Our target is a bacterial FlgD Ig-like domain-containing protein, with this sequence: MKRYAWAVLGLGLRAAGAAVSGAWGQTPPPVVELKQNYPNPFNPATTIPFALSGELFANGHRPRVTLKIYNVLAQLVVVPILQGTGEPLDNLELTCSSPSGCAYSAYWDGNVPRTGEQAASGVYLYQLTVDGRRYTKKMIVMK

Our starting binder is an antibody Fv: VH: QVQLQESGPGLVKPSETLSLTCTVSGGSISSGNYSWTWIRQSPGKGLEWIGHIYSSGRTFYNPSLKSRLTISIDTSKTQFSLKLSSVTAADTAIYYCVRSDQTRALDIWGQGTMVTVSS VL: DIQMTQSPSSLSASVGDRVTITCQASQDVSNFLNWYQQKPGKAPKLLIYDATKLQTGVPSRFSGSGSGTDFTFTISSLQPEDIATYFCQHGLGGIYAFGGGTKVEIK

This is the structural model for those sequences.
């Protein structure tokens, strides 16, 4: 017969206020980290890594994520897919079972869906939106 | 409980086409939350990724195999398949079908099926 | 292609020993690095994903660290049931590649 020892009442976080919250980790990791695409410059395809911290998933929340690629005239070029599933990153719900967060990767084959042709050489912007917050970086197509 | 099971001939003659099917049970293969992967393992080479297919039908292939490789999906039968043409003894391996998730983790593996390429 | 170099190719250790395996990517793979255990005659089993995160049901003696190009897998106290081959794997770029594996044996 097992004893149910609930002596630690799920407050094993420790009145964590009493525990020194990581003097060495005073710079917390960003809640959303949009990373540089790889390769960059690229031809024809690139991968766009990003990471979401665990707090975005608190209380069973599933953040909604959009990734859009624009040319320098701010015209939408493409919505890339999420690697691992192939779903377009267009208001896509992401899940993560790790308390510290998860890493994700988007993929663009360099095709422009509206024209059916490969993207021209030049600078492009990619914008990640996570629950309405926006993050932007540049990438370079070089044919 | 999602389970994956490989099926197909265990012996294939050189120069012919290796054909395998993976049957997915306990879940849907049409879900956008996963992709479907073939991996093989030979005695001297360890694990080698062959390719994967999304529920949309989009494929990604190992460049070293791409010219001989076709992966397809049949959502009505909850199956995906592998065809590898012009096989040689180098294609002798245990073949696994595997599920991948949003984080590219290979989280569910079939039992594996041994395929021998021999005269 | 991103090459994965895994070291050592094999090792022997005693029960209770700390075991360390390394994996090096030829290019930055961020934290997109997973570790698998394969026992003889069985399919591989995911132990660690995103370099550091334990899969559900995996004992806490297993851990991973690193990011970018250099990654480490550790068994803090080797148990007899840990006899297996361990593999690293990256999944960046829509292409997966595995390290050559490390066979772990008990002395």
């Amino acid at each position: 017969m097992k004893r149910y020892a609930w002596a630690v009442l799920g407050l094993g976080l420790r009145a964590a206020g009493a525990a020194v919250s990581g003097a060495w980790g005073q710079t917390p990791p960003p809640v959303v980290e949009l990373k540089q695409n790889y390769p960059n410059p690229f031809n024809p395809a690139t991968t766009i890594p990003f990471a979401l911290s665990g707090e975005l998933f608190a209380n069973g929340h599933r953040p909604r994520v959009t990734l859009k690629i624009y040319n320098v005239l701010a015209q939408l070029v493409v919505v890339p897919i999420l690697q691992g599933t192939g779903e377009p990153l267009d208001n896509l719900e992401l899940t993560c079972s790790s308390p510290s967060g998860c890493a994700y990767s988007a993929y663009w084959d360099g095709n422009v869906p509206r024209t059916g042709e490969q993207a021209a050489s030049g600078v492009y912007l990619y914008q990640l939106t996570v629950d309405g917050r926006r993050y932007t970086k540049k990438m370079i197509v070089m044919k | 409980q999602v389970q994956l099971q490989e099926s197909g001939p265990g012996l294939v003659k050189p120069s012919e086409t290796l054909s395998l099917t993976c049957t997915v049970s306990g879940g849907s293969i049409s879900s956008g939350n996963y992709s479907w992967t073939w991996i093989r393992q030979s005695p001297g080479k360890g694990l080698e990724w062959i390719g994967h297919i999304y529920s949309s039908g989009r494929t990604f292939y190992n460049p070293s195999l791409k010219s001989r490789l076709t992966i397809s999906i049949d959502t009505s039968k909850t199956q995906f398949s592998l065809k590898l043409s012009s096989v040689t003894a180098a294609d002798t391996a245990i073949y696994y079908c595997v599920r991948s998730d949003q984080t590219r983790a290979l989280d569910i593996w079939g039992q594996g099926t041994m395929v021998t390429v021999s005269s | 292609d991103i090459q994965m170099t895994q070291s050592p190719s094999s090792l022997s250790a005693s029960v209770g020993d700390r075991v360390t395996i390394t994996c090096q990517a030829s290019q930055d793979v961020s934290n997109f690095l997973n570790w698998y255990q394969q026992k003889p005659g069985k399919a591989p089993k995911l132990l660690i994903y995103d370099a550091t995160k334990l899969q559900t049901g995996v004992p806490s003696r297993f851990s991973g660290s690193g990011s970018g190009t250099d990654f480490t897998f550790t068994i803090s106290s080797l148990q007899p049931e840990d006899i297996a081959t361990y593999f690293c794997q990256h999944g960046l770029g829509g292409i997966y590649a595995f390290g050559g594996g490390t066979k772990v044996e008990i002395k």

Residues are numbered sequentially along each chain shown, rather than by an antibody scheme. Every structure and outcome we discuss is a computed view of the interface, with no lab measurement behind it.

Let's get to know the site. The target offers a loop from Ile81 to Glu87, a stretch from Glu93 to Gly101, and a strand carrying Cys102, Ala103, Tyr104 and Tyr107. Heavy-chain CDR-H1 and CDR-H2 meet that first loop, while CDR-H3 reaches all three segments. The light-chain loops share the strand and extend to the target's Lys35, Tyr38, Thr47 and Pro49. We compare each mutant with the working design, meaning the best one so far.

## Heavy-chain Asp101

Grafting heavy-chain D101R onto the starting design is predicted to loosen its grip severely. This CDR-H3 aspartate only grazes the target's Gln83, Gly84 and Thr85, yet with arginine the antibody has no reliable placement. Those contacts don't explain the loss, though a longer, oppositely charged side chain may disturb the loop. We keep aspartate.

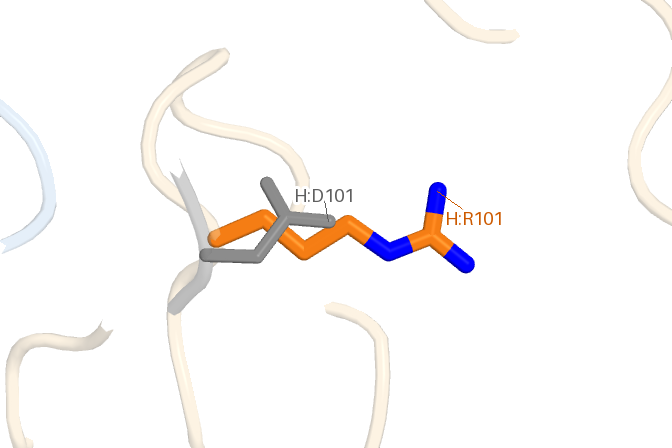
Heavy-chain D101R is overlaid on the working design's pose, with the old side chain gray and the new one orange; target residues, blue elsewhere, are too distant to appear. The close-ups each come from a single predicted structure, whose polar contacts are dashed; the text counts only contacts that most of the models share.

## Light-chain Asp50

Modeling suggests that with light-chain D50N the binder loses much of its affinity. The aspartate, in CDR-L2, rests against the target's Ala103 and hydrogen-bonds to its backbone, whereas the mutant cannot be placed with confidence. Asparagine is nearly the same size, so the carboxylate's charge or bonding pattern probably matters. Aspartate stays.

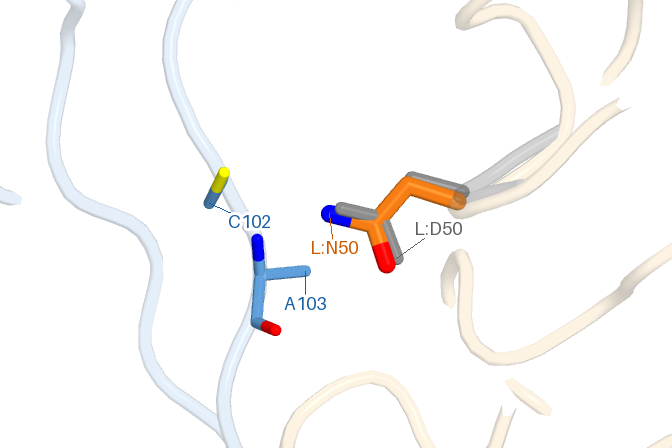
Light-chain D50N is overlaid beside the target's Cys102 and Ala103.

## Heavy-chain Gly32

The heavy-chain G32A mutant is predicted to engage the target far less strongly than the working design. This CDR-H1 glycine uses its backbone to hydrogen-bond to the target's Thr85. Alanine yields no trustworthy complex, perhaps because its methyl group disfavors the conformation that makes this bond. We keep glycine.

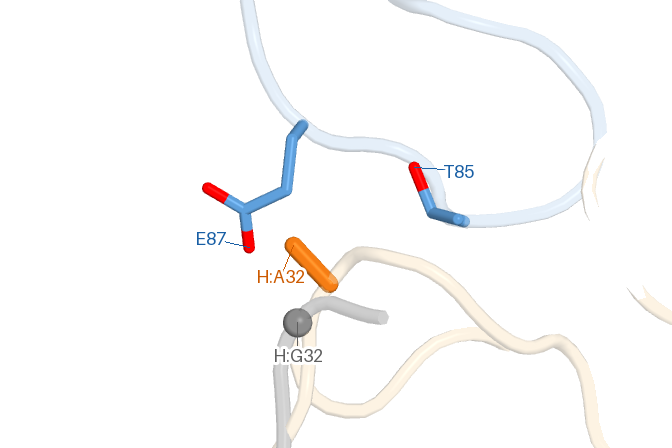
Heavy-chain G32A is overlaid near the target's Thr85 and Glu87.

## Heavy-chain Phe60

Next we evaluate heavy-chain F60N, which badly hurts predicted binding. The phenylalanine, in CDR-H2, lies against the target's Tyr107, and with asparagine the binding mode becomes uncertain. A small amide is a poor replacement for an aromatic face, and this design plausibly depends on that contact. We set the substitution aside.

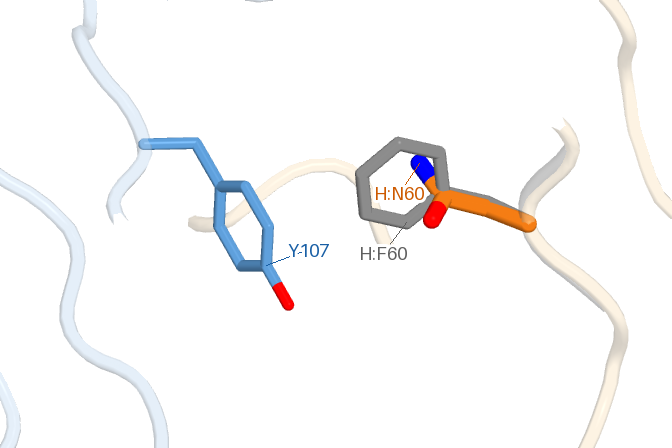
Heavy-chain F60N is overlaid next to the target's Tyr107.

## Heavy-chain Arg58

What happens to predicted binding with heavy-chain R58N is that it falls sharply. This CDR-H2 arginine does two jobs, leaning on the target's Ile81 and forming a salt bridge with its Asp109. Asparagine is short and neutral, so it may do neither, but the mutant gives no dependable structure to check. Arginine stays.

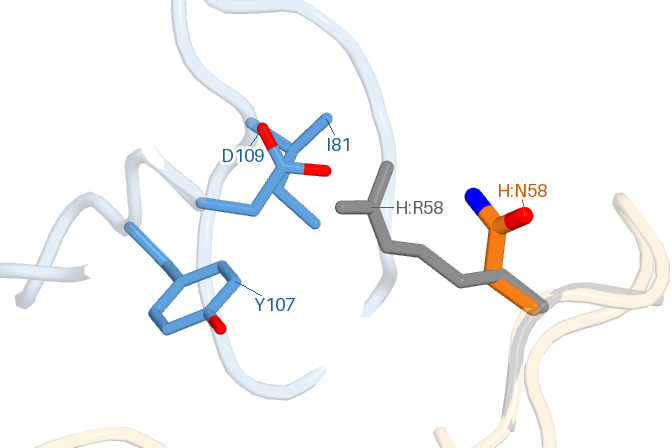
Heavy-chain R58N is overlaid among the target's Ile81, Tyr107 and Asp109.

## Heavy-chain Arg58 again

For heavy-chain R58M, the computed effect on binding is about neutral. Methionine gives up the salt bridge but still lies against the target's Ile81. Set beside the asparagine result, this suggests that a long side chain with nonpolar surface matters more here than charge. With nothing gained, we keep arginine.

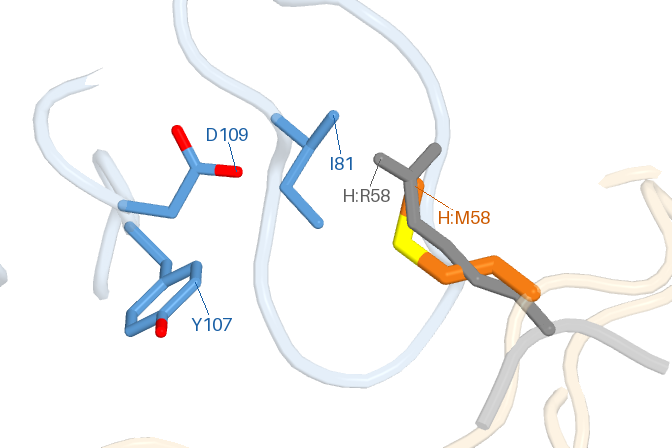
Heavy-chain R58M is shown with the target's Ile81, Tyr107 and Asp109.

## Heavy-chain Ser35

Putting heavy-chain S35E into the working design greatly weakens its modelled grip. The CDR-H1 serine hydrogen-bonds to the backbone of the target's Gly84 through both its own backbone and its hydroxyl. With glutamate, no convincing pose emerges. So close an approach probably leaves little room for a long, charged side chain, and we keep serine.

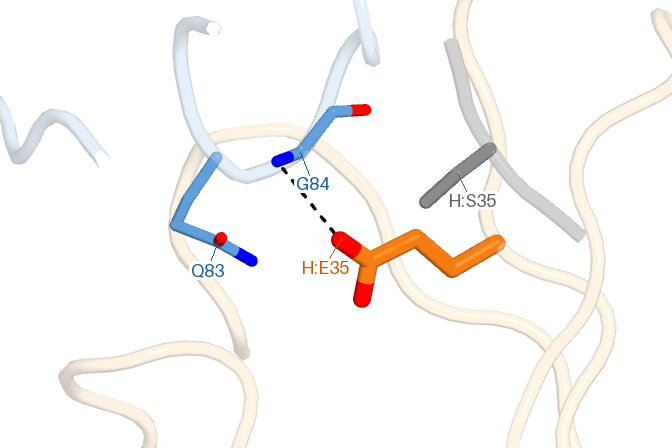
Heavy-chain S35E is shown with the target's Gln83 and Gly84.

## Heavy-chain Ser100 and Thr103, light-chain Gly94

Modeling suggests that with heavy-chain S100V/T103N and light-chain G94L together, the binder gains affinity. In CDR-H3, valine settles against the target's Gly84, which serine only brushed. Asparagine keeps threonine's contact with the target's Cys102, loses that with Tyr104, and adds a hydrogen bond to the Ala103 backbone. In CDR-L3, where glycine hardly reached the target's Gln83, leucine lays nonpolar surface against both Gln83 and Tyr107.

Elsewhere, light-chain Lys53 gains a hydrogen bond to the target's Ser100. Heavy-chain Gly32 and Ser35 lose the bonds made by their backbones, and heavy-chain Arg58 leaves the target's Ile81. The new contacts seem to outweigh these losses, though we cannot credit any single substitution. All three go forward.

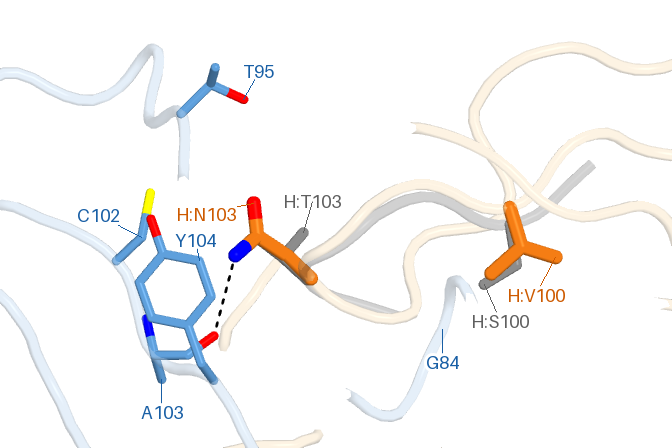
Heavy-chain S100V/T103N is shown with the target's Gly84, Thr95, Cys102, Ala103 and Tyr104.

## Light-chain Asp50 again

The light-chain D50R mutant is expected to engage the target much more weakly than our new working design. Aspartate still bonds to the backbone of the target's Ala103, while arginine leaves the complex unresolved. Removing the charge and reversing it both cost heavily, which points to a need for a small acidic residue. We retain it.

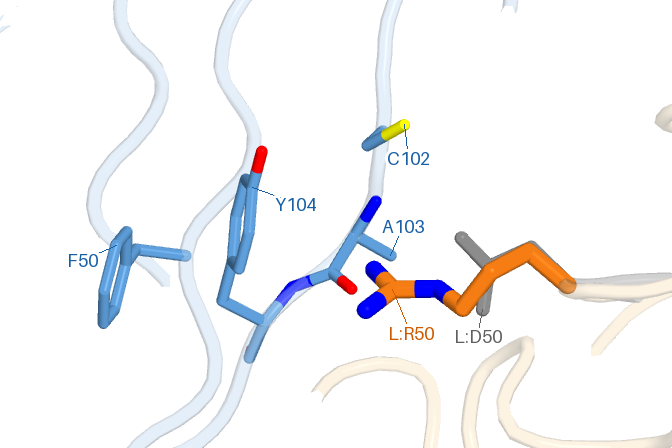
Light-chain D50R is overlaid near the target's Phe50, Cys102, Ala103 and Tyr104.

## Heavy-chain Ser55

Now we evaluate heavy-chain S55H, which helps predicted binding. The CDR-H2 serine scarcely reaches the target's Glu87, but histidine hydrogen-bonds to it, presumably because its ring carries a donor farther out. Meanwhile, heavy-chain Tyr54 loses contact with the target's Ile81, and light-chain Lys53 loses its bond to the target's Ser100. Histidine joins the working design.

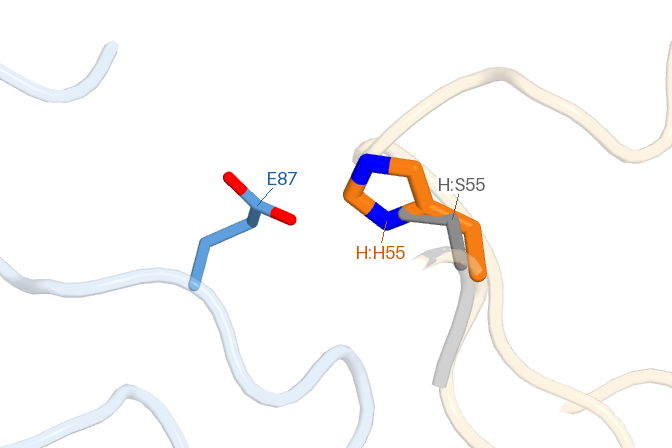
Heavy-chain S55H is shown with the target's Glu87.

## Heavy-chain Phe60 again

What happens with heavy-chain F60N this time is that predicted binding goes up. By now the phenylalanine has no lasting contact with the target, and asparagine makes none either, so contacts don't explain the gain. The ring may have become dispensable once light-chain Leu94 reached the target's Tyr107. Notice that the same substitution gives opposite results in different backgrounds. We carry it forward.

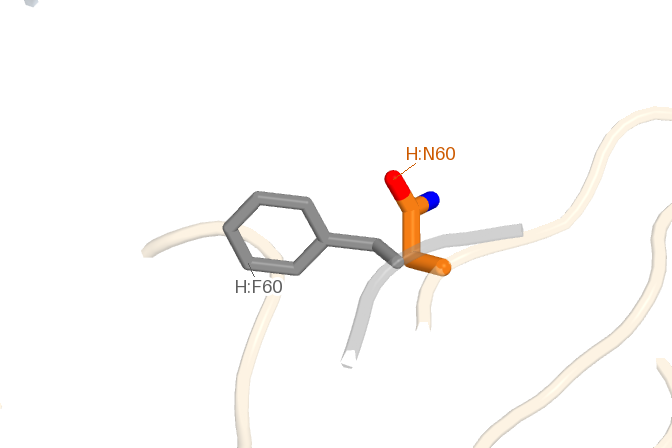
Heavy-chain F60N is shown with no target residue near enough to draw.

## Heavy-chain Tyr54, light-chain Phe32 and Gly93

For heavy-chain Y54D with light-chain F32L/G93D, the computed effect on binding is strongly unfavorable. The antibody adopts a different pose. Heavy-chain position 54 leaves the target's Thr85 and Gly86 to touch Pro99 and hydrogen-bond with Ser98 and Ser100. Light-chain position 32 moves from the target's Pro49 and Ser105 to Arg62. Light-chain position 93 trades its backbone bond to the target's Gln83 for contact with Asn59 and a bond to the Gly60 backbone.

Removing two aromatic rings while adding two negative charges may undo the original fit, but we cannot apportion the blame. None goes forward.

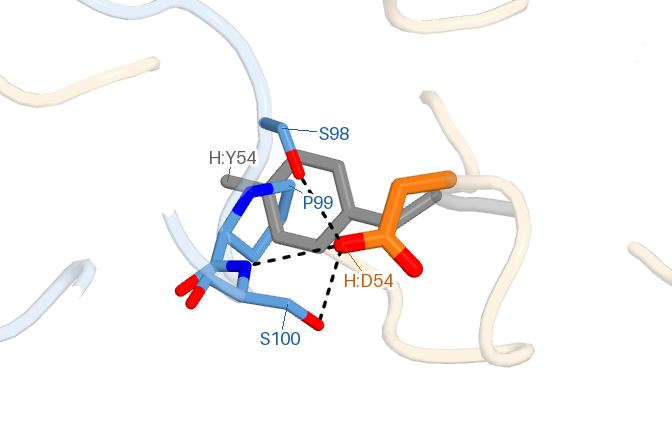
Heavy-chain Y54D is shown with the target's Ser98, Pro99 and Ser100, the earlier binder overlaid on the mutant's pose.

## Heavy-chain Gly32 again

Grafting heavy-chain G32S onto the working design leaves its predicted grip about the same. Glycine now only skims the target's Thr85 and Glu87, and serine rests against Glu87. Why is serine tolerated when alanine was not? Possibly because the backbone bond to Thr85 is already absent in this background, leaving less to disrupt. Glycine stays.

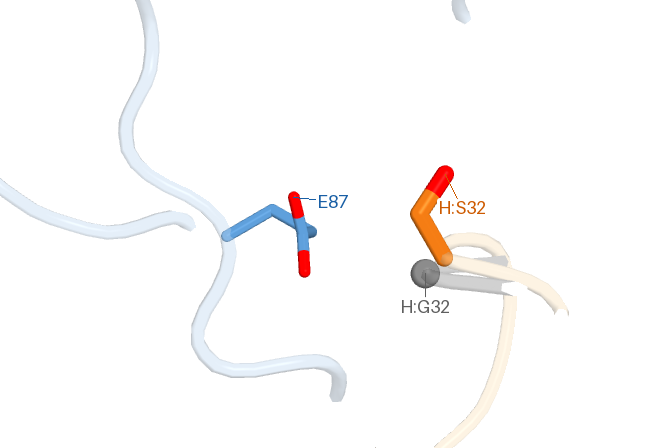
Heavy-chain G32S is shown with the target's Glu87.

## Heavy-chain Arg104

Modeling suggests that heavy-chain R104L raises affinity. This CDR-H3 arginine contacts the target's Gln83, whereas leucine fits against both Gln83 and Gly84. Heavy-chain Gly32 and Ser35 recover their backbone bonds to the target's Thr85 and Gly84, and heavy-chain Tyr54 gains a bond to the Gln83 backbone.

Some packing is lost: heavy-chain Val100 parts from the target's Gly84, light-chain Phe32 from its Ser105, and light-chain Leu92 from its Thr47. On balance, a compact, uncharged side chain seems to let the target loop seat better. We adopt leucine.

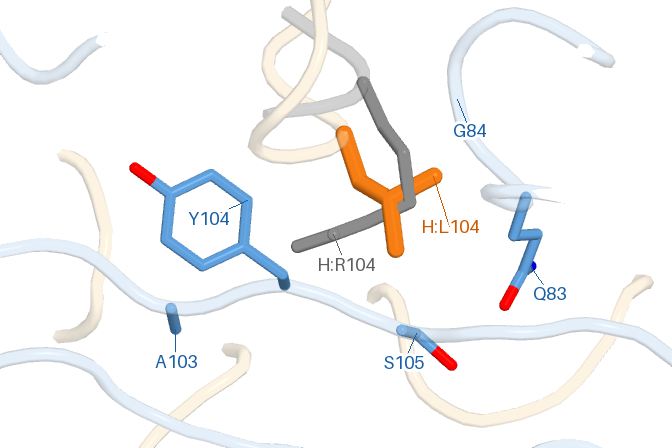
Heavy-chain R104L is shown with the target's Gln83, Gly84, Ala103, Tyr104 and Ser105.

## Light-chain Phe32

The light-chain F32W mutant is predicted to engage the target about as strongly as the working design. In CDR-L1, tryptophan keeps phenylalanine's contacts with the target's Pro49, Ala103 and Tyr104 and adds Ser105. Heavy-chain Asn60 also gains a hydrogen bond to the target's Tyr107. The extra contacts bring no clear benefit, so phenylalanine may already cover this patch well enough, and we keep it.

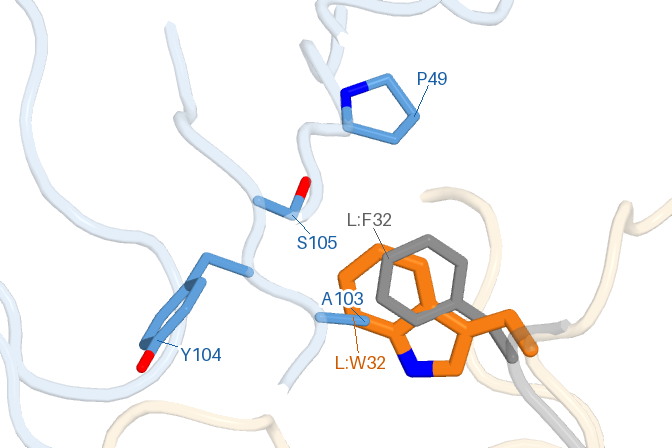
Light-chain F32W is shown with the target's Pro49, Ala103, Tyr104 and Ser105.

## What this target wants

The best design overall carries heavy-chain S55H/F60N/S100V/T103N/R104L and light-chain G94L. It is predicted to bind far better than the starting antibody, with a confidently modelled interface.

Here is its sequence: VH: QVQLQESGPGLVKPSETLSLTCTVSGGSISSGNYSWTWIRQSPGKGLEWIGHIYHSGRTNYNPSLKSRLTISIDTSKTQFSLKLSSVTAADTAIYYCVRVDQNLALDIWGQGTMVTVSS VL: DIQMTQSPSSLSASVGDRVTITCQASQDVSNFLNWYQQKPGKAPKLLIYDATKLQTGVPSRFSGSGSGTDFTFTISSLQPEDIATYFCQHGLGLIYAFGGGTKVEIK

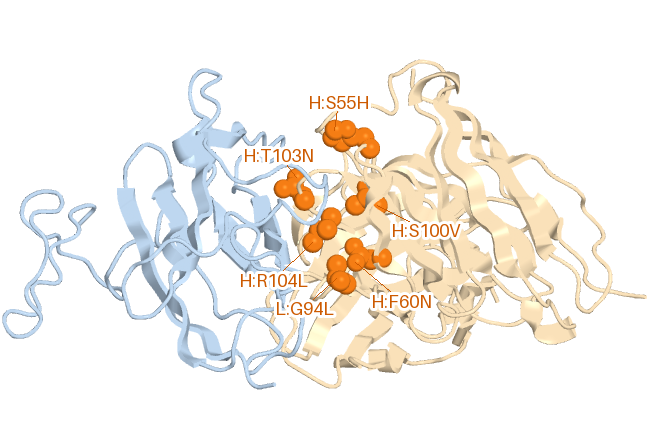
The final complex shows the target in pale blue and the binder in pale orange, with substituted side chains as orange spheres.

The predictions favor a binder that hydrogen-bonds to this target's exposed backbone. Small heavy-chain Gly32 and Ser35 sit close to the target's Thr85 and Gly84, while light-chain Asp50 and heavy-chain Asn103 bond to its Ala103. Heavy-chain Gln102, never varied here, bonds to the target's Glu93 and Thr95.

Around those bonds, they favor nonpolar packing: heavy-chain Leu104 on the target's Gln83 and Gly84 and, as part of a combined change, light-chain Leu94 on its Gln83 and Tyr107. Aromatic rings appear to suit heavy-chain position 54 and light-chain position 32, and heavy-chain position 55 benefits from a donor that reaches the target's Glu87.

They argue against long, charged replacements at heavy-chain positions 35 and 101, and against losing the acid at light-chain position 50. Asparagine at heavy-chain position 58 or 60, or alanine at 32, is also disfavored while the original residue holds the target. As position 60 shows, that can change when neighboring contacts shift, so judge each side chain within the design that carries it.